The target was a putative pre-16S rRNA nuclease from a Myxococcales bacterium. Its site combined an arginine-rich helix (R71, R72, R75, L76, A78, A79), a loop and strand running from E82 to F87, and a loop bearing R125 and R128. The starting design was a helical minibinder of 78 residues. All structures and effects on binding described here came from prediction, not from laboratory tests.

Target sequence: MTRYLAVDLGARKTGLAWCGATHLVEALDVVPTAQLSQAIRRWVTDLEIDILVYGLPLRAGKLAGAAKKVRREARLMAAQFELPVEFVDETGTTDEAMQRPGSKGLDARAAALILQRYLDQGPWRPERKTDG

Starting binder: GFLRILRENPGAEQTRVEVLARRALRRRRREGRLNRAEALEDIAAFREVMAEIAEEEGDEDGLEVLEVYVRKQRAVVQ

Predicted structure:
């Protein structure tokens, strides 16, 4: 069963969540973004993560400046840990997390919603040119 | 070859293809089937195909990340 680590990348704080063999998504932690690489190394090792899942701050479903920066950072992180990364539209996940009580910090609960969205709907993909 | 990876993973995010390519090189090395010159040619061909895809899609950060992966692939060979 594929094991996922979800990342809600923020400028100062980053939320983390994961899912393994049970398909139960669990909020993990909120870490300073400056310590993200260190946190990912720990969790990838401890939880035997296979795929990183990043939320993208899309604008009207489109890849724009902020989301492009997040995608670039995620791809570089993926290269560092030699893991694939997948992307999810994160629109509304923070607002939804605010409306639900939980024992973990808000950003970690938002990361859990990002991962749930990935499991429910699959990855976000840019629109591809098709001539056929 | 790397063509098989692309065929078996249609529409995959770039990093998945790149990870699978590097793992294939490590498998060849582990199994004693890694010829250095042949592997470097395979890496160059991989780079060309992936760069063309990224360019056709206007994916500038994809081109940057590709160069990181090519360097890591070469390190497996050496």
């Amino acid at each position: 069963m594929t094991r996922y680590l979800a990342v809600d990348l923020g400028a100062r704080k980053t939320g983390l969540a994961w899912c393994g063999a049970t398909h139960l998504v669990e909020a993990l932690d909120v870490v300073p973004t400056a310590q993200l690489s260190q946190a990912i190394r720990r969790w990838v090792t401890d939880l035997e993560i296979d795929i990183l899942v990043y939320g993208l701050p899309l604008r009207a479903g489109k890849l724009a400046g902020a989301a492009k920066k997040v995608r670039r950072e995620a791809r570089l992180m993926a290269a560092q840990f030699e893991l694939p990364v997948e992307f999810v539209d994160e629109t509304g996940t923070t607002d939804e997390a605010m409306q639900r009580p939980g024992s973990k910090g808000l950003d970690a609960r938002a990361a859990a919603l990002i991962l749930q969205r990935y499991l429910d709907q699959g990855p976000w993909r840019p629109e591809r040119k098709t001539d056929g | 070859g790397f063509l098989r990876i692309l065929r078996e993973n249609p529409g995959a995010e770039q990093t998945r293809v790149e990870v699978l390519a590097r793992r294939a090189l490590r498998r060849r090395r582990r199994e004693g089937r890694l010829n250095r010159a042949e592997a470097l040619e395979d890496i160059a061909a991989f780079r060309e195909v992936m760069a063309e895809i990224a360019e056709e899609e206007g994916d500038e950060d994809g081109l940057e990340v590709l160069e990181v992966y090519v360097r890591k692939q070469r390190a497996v060979v050496q």

Each round altered the reference, meaning the best design up to that point. The first introduced V19H/K72E. Binder V19 had rested on target E82, L83 and P84, and binder K72 on target A79. The variant was predicted to be far less able to bind, and no reliable pose emerged. A polar ring may have suited the mostly nonpolar patch poorly, or the new acid may have repelled target E82.

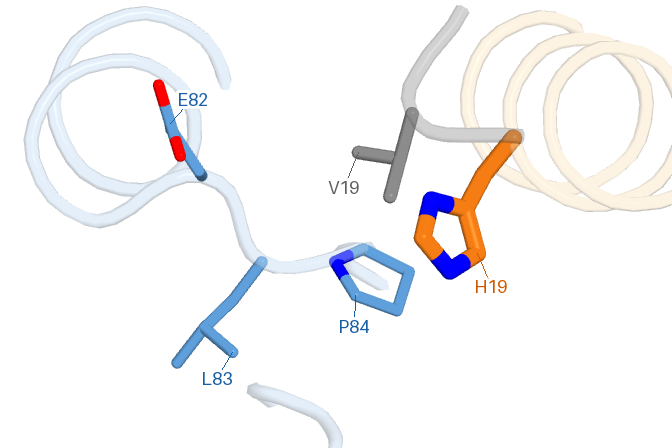
V19H beside target E82, L83 and P84, with the old side chain gray, the new one orange and target residues blue. Each close-up shows one of several predicted models, with close polar atoms joined by dashes; only those that persist from model to model count as bonds in the text.

Next came D61S/G62A. Binder D61 had formed salt bridges with target R71 and R75 and lain against R72, while binder G62 grazed R75. Predicted affinity was far lower than the reference's, and the binder's placement became uncertain. Lost charge pairing or crowding by the added methyl could have been responsible.

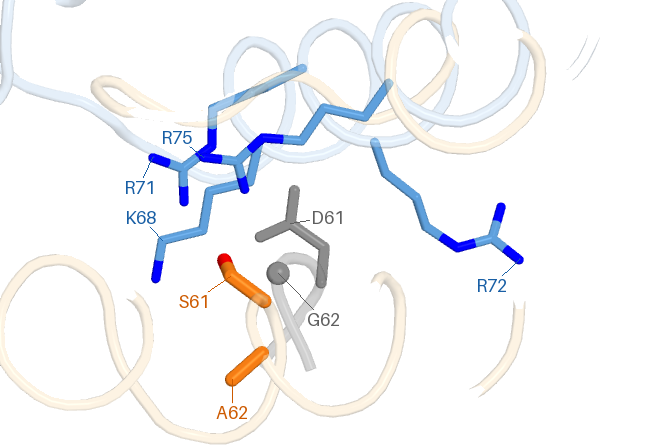
D61S/G62A laid onto the reference pose, with target R71, R72 and R75.

In round three, E56D/V65M shortened a binder acid that brushed target K129 and lengthened a side chain lying on target R75 and L76. After these changes, computed affinity fell steeply, with no dependable pose. Methionine may have been too long for the space between the helices.

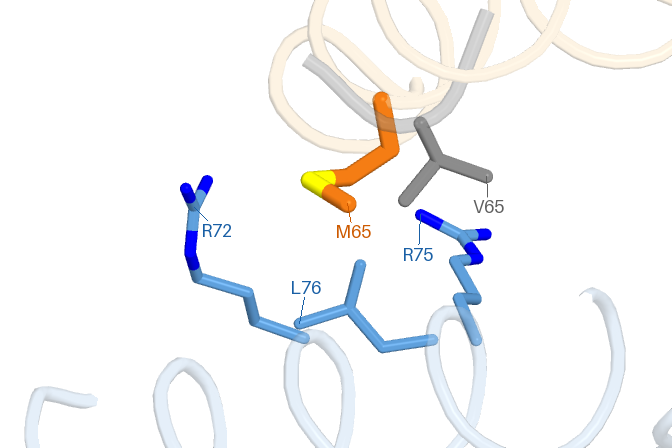
V65M near target R72, R75 and L76.

Round four tried E13D/D59H. Binder E13 had paired with target R75 and leaned on F87; binder D59 had paired with R71 and R75. The changes were expected to weaken binding greatly, and the complex could not be modelled with confidence. Shortening one acid and removing another plausibly left the arginines poorly compensated.

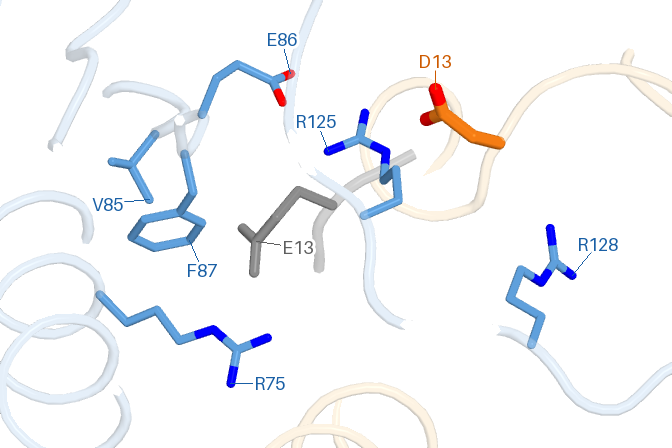
E13D laid onto the reference pose, with target R75 and F87.

T15V/V65Y followed. Binder T15 had nestled against target R75, A78 and V85, hydrogen bonding to the V85 backbone, and binder V65 had touched R75 and L76. Modelled affinity was far below the reference's, without a settled pose. Valine matches threonine's shape but lacks its hydroxyl, and tyrosine adds considerable bulk; either could have mattered.

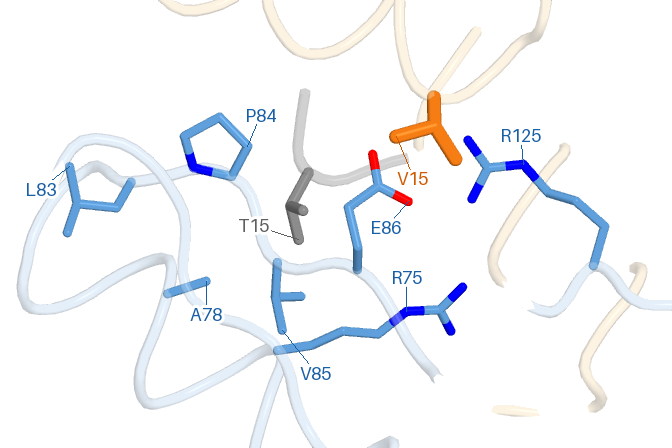
T15V laid onto the reference pose, with target R75, A78 and V85.

Round six made R22K/E56K. Binder R22 had lain along target E82 in a salt bridge, and binder E56 had skimmed target K129. Afterwards, predicted affinity dropped sharply and no pose was convincing. Position 22 kept its charge, so suspicion fell on the new lysine at 56, near a basic target loop, though neither change was tested alone.

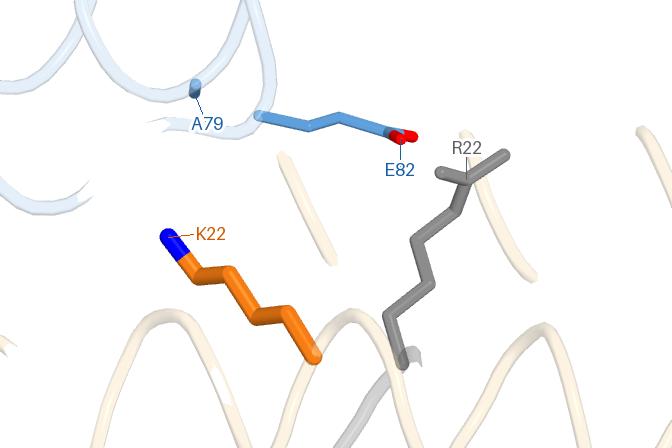
R22K beside target A79 and E82.

Round seven combined D61S/Y69F. Binder D61 had engaged target R71, R72 and R75, while binder Y69 touched A79 and hydrogen bonded to the A78 backbone. The variant was predicted to be far better able to bind and became the reference. S61 stayed against target R72 and hydrogen bonded to R75; F69 had no lasting contact. Binder K72 traded its packing on target A79 for a hydrogen bond to that residue's backbone and a salt bridge with E82, while binder V19 and R26 let go of E82. The binder may have settled differently. Since D61S also appeared in round two, its effect seemed to depend on the accompanying change.

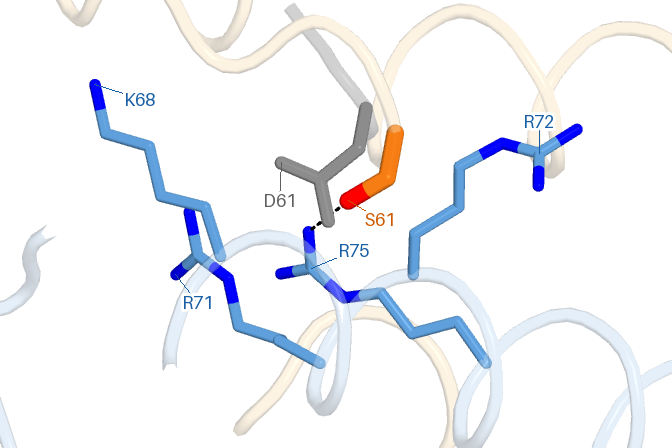
D61S among target R71, R72 and R75.

E13I/E57M then replaced binder E13, the partner of target R75 and F87, and binder E57, which had no stable contact. Computed affinity was much lower than the new reference's, and no credible pose remained. Removing acids probably suited this basic surface badly.

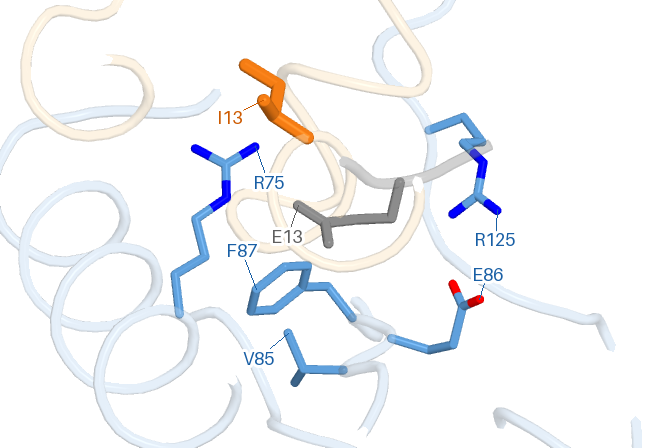
E13I laid onto the reference pose, with target R75 and F87.

Round nine tested Q14E/V19I. Binder Q14 had just reached target R75, and binder V19 sat on L83 and P84. After the changes, expected affinity was far lower, with the binding position unresolved. The earlier contacts offered no clear explanation, although position 19 may have lacked room for anything larger than valine.

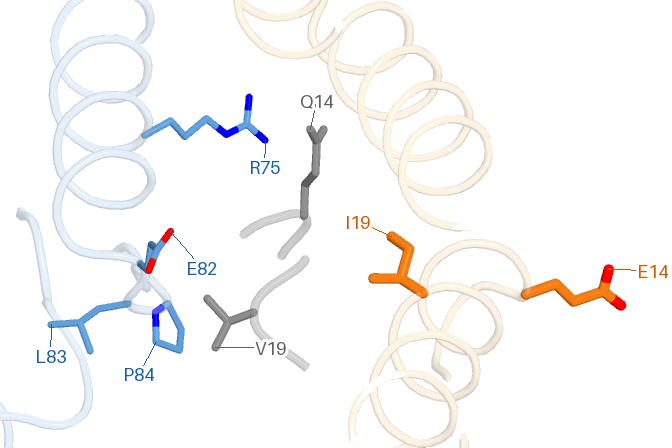
Q14E/V19I laid onto the reference pose, with target R75, L83 and P84.

E13Y/T15W put aromatic rings where binder E13 had met target R75 and F87, and binder T15 had met R75, A78 and V85. The variant was predicted to bind far more weakly and had no trustworthy pose. The rings may have crowded the site while sacrificing the salt bridge and threonine's hydrogen bond.

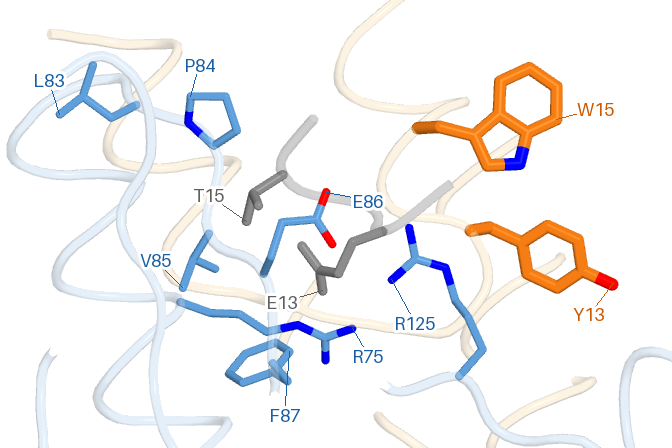
E13Y/T15W laid onto the reference pose, with target R75, V85 and F87.

Round eleven brought E57I/S61T. Binder E57 still lacked a regular partner, whereas binder S61 touched target R72 and hydrogen bonded to R75. Modelled affinity lay well below the reference's, and docking was indeterminate. Threonine retained a hydroxyl, so its extra methyl or the lost charge at 57 seemed likelier causes.

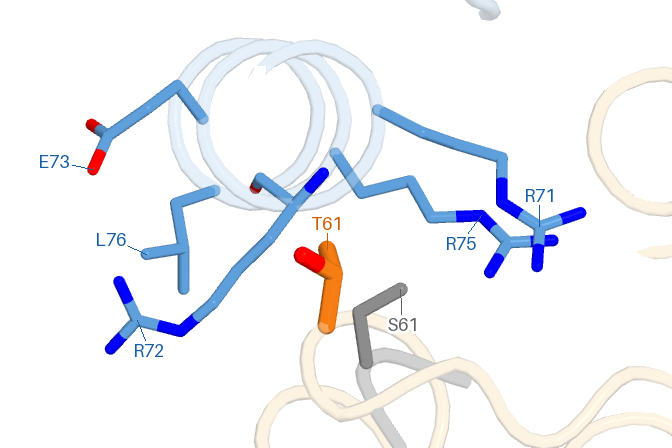
S61T laid onto the reference pose, with target R71, R72 and R75.

V49A/G62A altered binder V49, which made no consistent target contact, and binder G62, at the fringe of target R75. After these changes, predicted affinity was lower. A62 remained marginal. Binder Q14 gained a hydrogen bond to target R75 and V19 regained E82, but S61 lost its bond to R75, and binder K72 its links to A79 and E82. The methyl may have nudged the helix, consistent with round two, though V49A could have contributed.

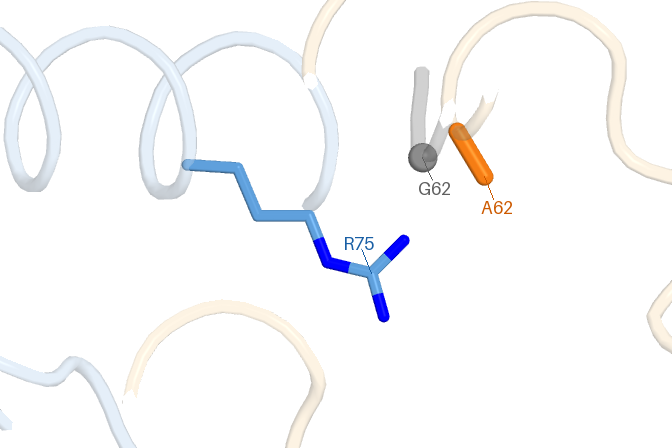
G62A next to target R75.

Round thirteen paired E56R/S61G. Binder E56 had bordered target K129, and binder S61 had contacted R72 and R75. The variant was expected to be much less able to bind. R56 approached the like-charged target R128, G61 scarcely reached R75, and binder K72 lost its salt bridge with E82. Repulsion and the missing hydroxyl were plausible causes, although charge could not explain the earlier result with E56D/V65M.

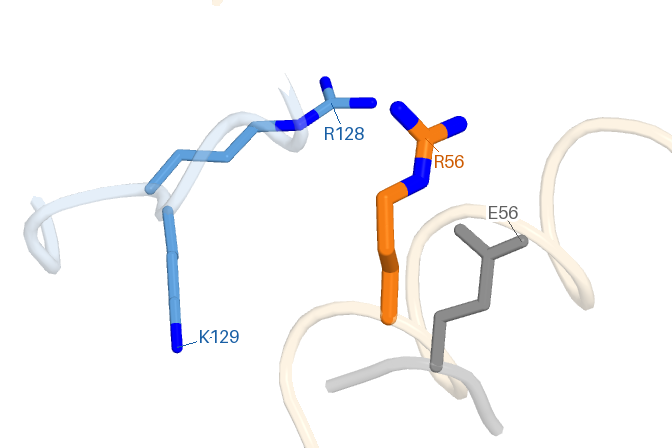
E56R near target R128 and K129.

In R22L/V68I, the outgoing binder R22 had packed and paired with target E82, and binder V68 had only grazed A79. Predicted affinity exceeded the reference's, and both changes were carried forward. L22 still lay on target E82, and I68 now rested on A79. Binder V19, R23 and R26 took up contacts with E82, while D59 lost its salt bridge to R75. Better nonpolar fit may have helped, with R26 supplying the charge pairing, but neither change could be credited alone.

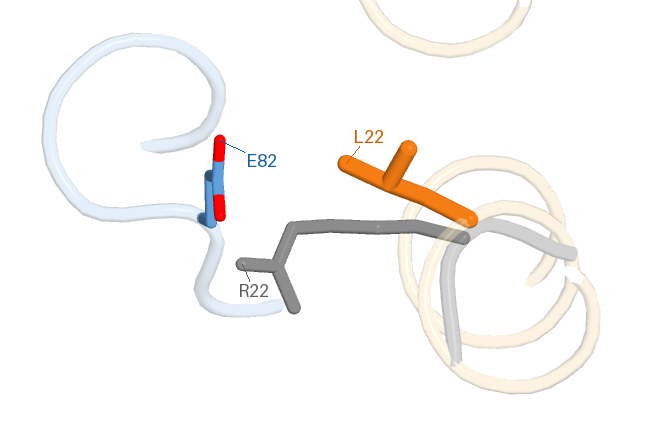
R22L against target E82.

Q14D/K72V came next. Binder Q14 now lay against target R75, and binder K72 linked the A79 backbone with E82. After the changes, computed affinity was far lower and the pose was in doubt. Valine could supply neither polar link, a likely cost; an acid at 14 had also featured in round nine's decline.

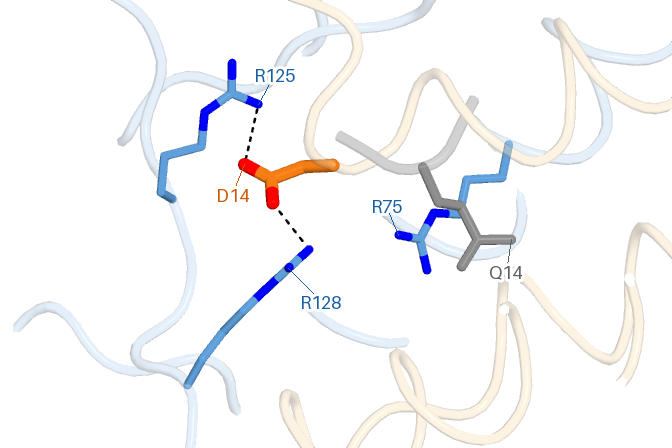
Q14D with target R75, R125 and R128.

Round sixteen tried L22I/V65A, where binder L22 had touched target E82 and binder V65 had touched R75. The variant was predicted to be less able to bind. Both contacts persisted, and binder E64 and F69 gained target L76 and A78 respectively, but T15 slipped off V85 and E57 off P126. A small shift in seating may have been responsible, as with a position 65 tuned to valine's size.

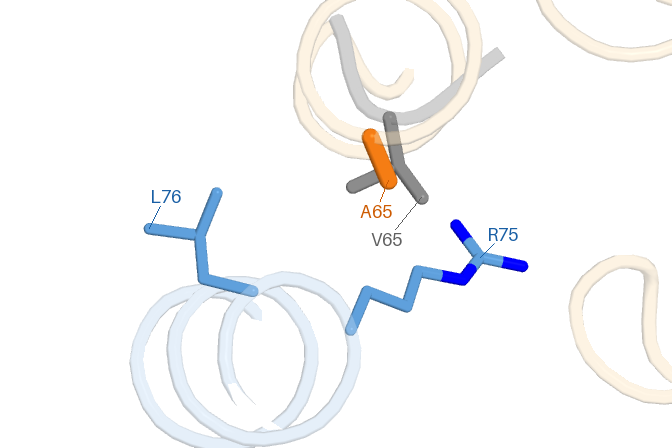
V65A beside target R75 and L76.

The best design, predicted to bind far better than the start, carried R22L/D61S/V68I/Y69F: GFLRILRENPGAEQTRVEVLALRALRRRRREGRLNRAEALEDIAAFREVMAEIAEEEGDESGLEVLEIFVRKQRAVVQ

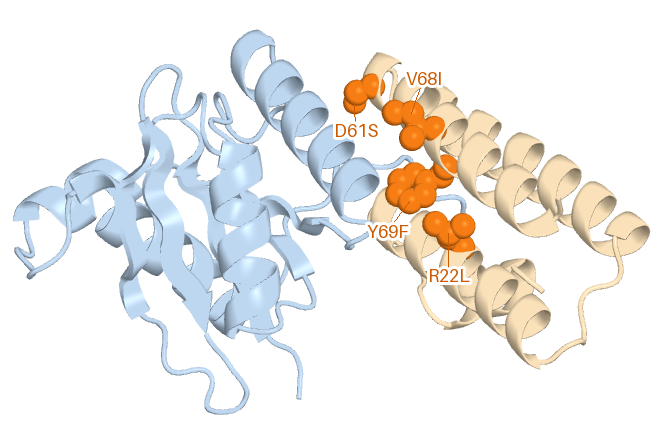
The final complex, with the target pale blue, the binder pale orange and the changed side chains as orange spheres.

The predictions favored a binder that met the target's arginines with acids: E13 at R75, D59 at R71, E64 at R72, and E57, which in the final model reached R71, R75 and R128. Position 61 was best served by a small hydroxyl, alongside phenylalanine at 69. Binder T15 supplied a compact side chain and a hydrogen bond to the target's V85 backbone. Nonpolar binder residues covered the rest, with V19 on L83 and P84, L22 on E82, V65 on R75, and I68 and F69 on A79, while binder R26 and K72 answered the charge of target E82.

Because changes always came in pairs, the cautions were inferences. The models disfavored replacing binder E13, E57, D59 or K72, enlarging positions 15, 19 or 62, resizing V65, and placing an acid at 14 or a positive charge at 56.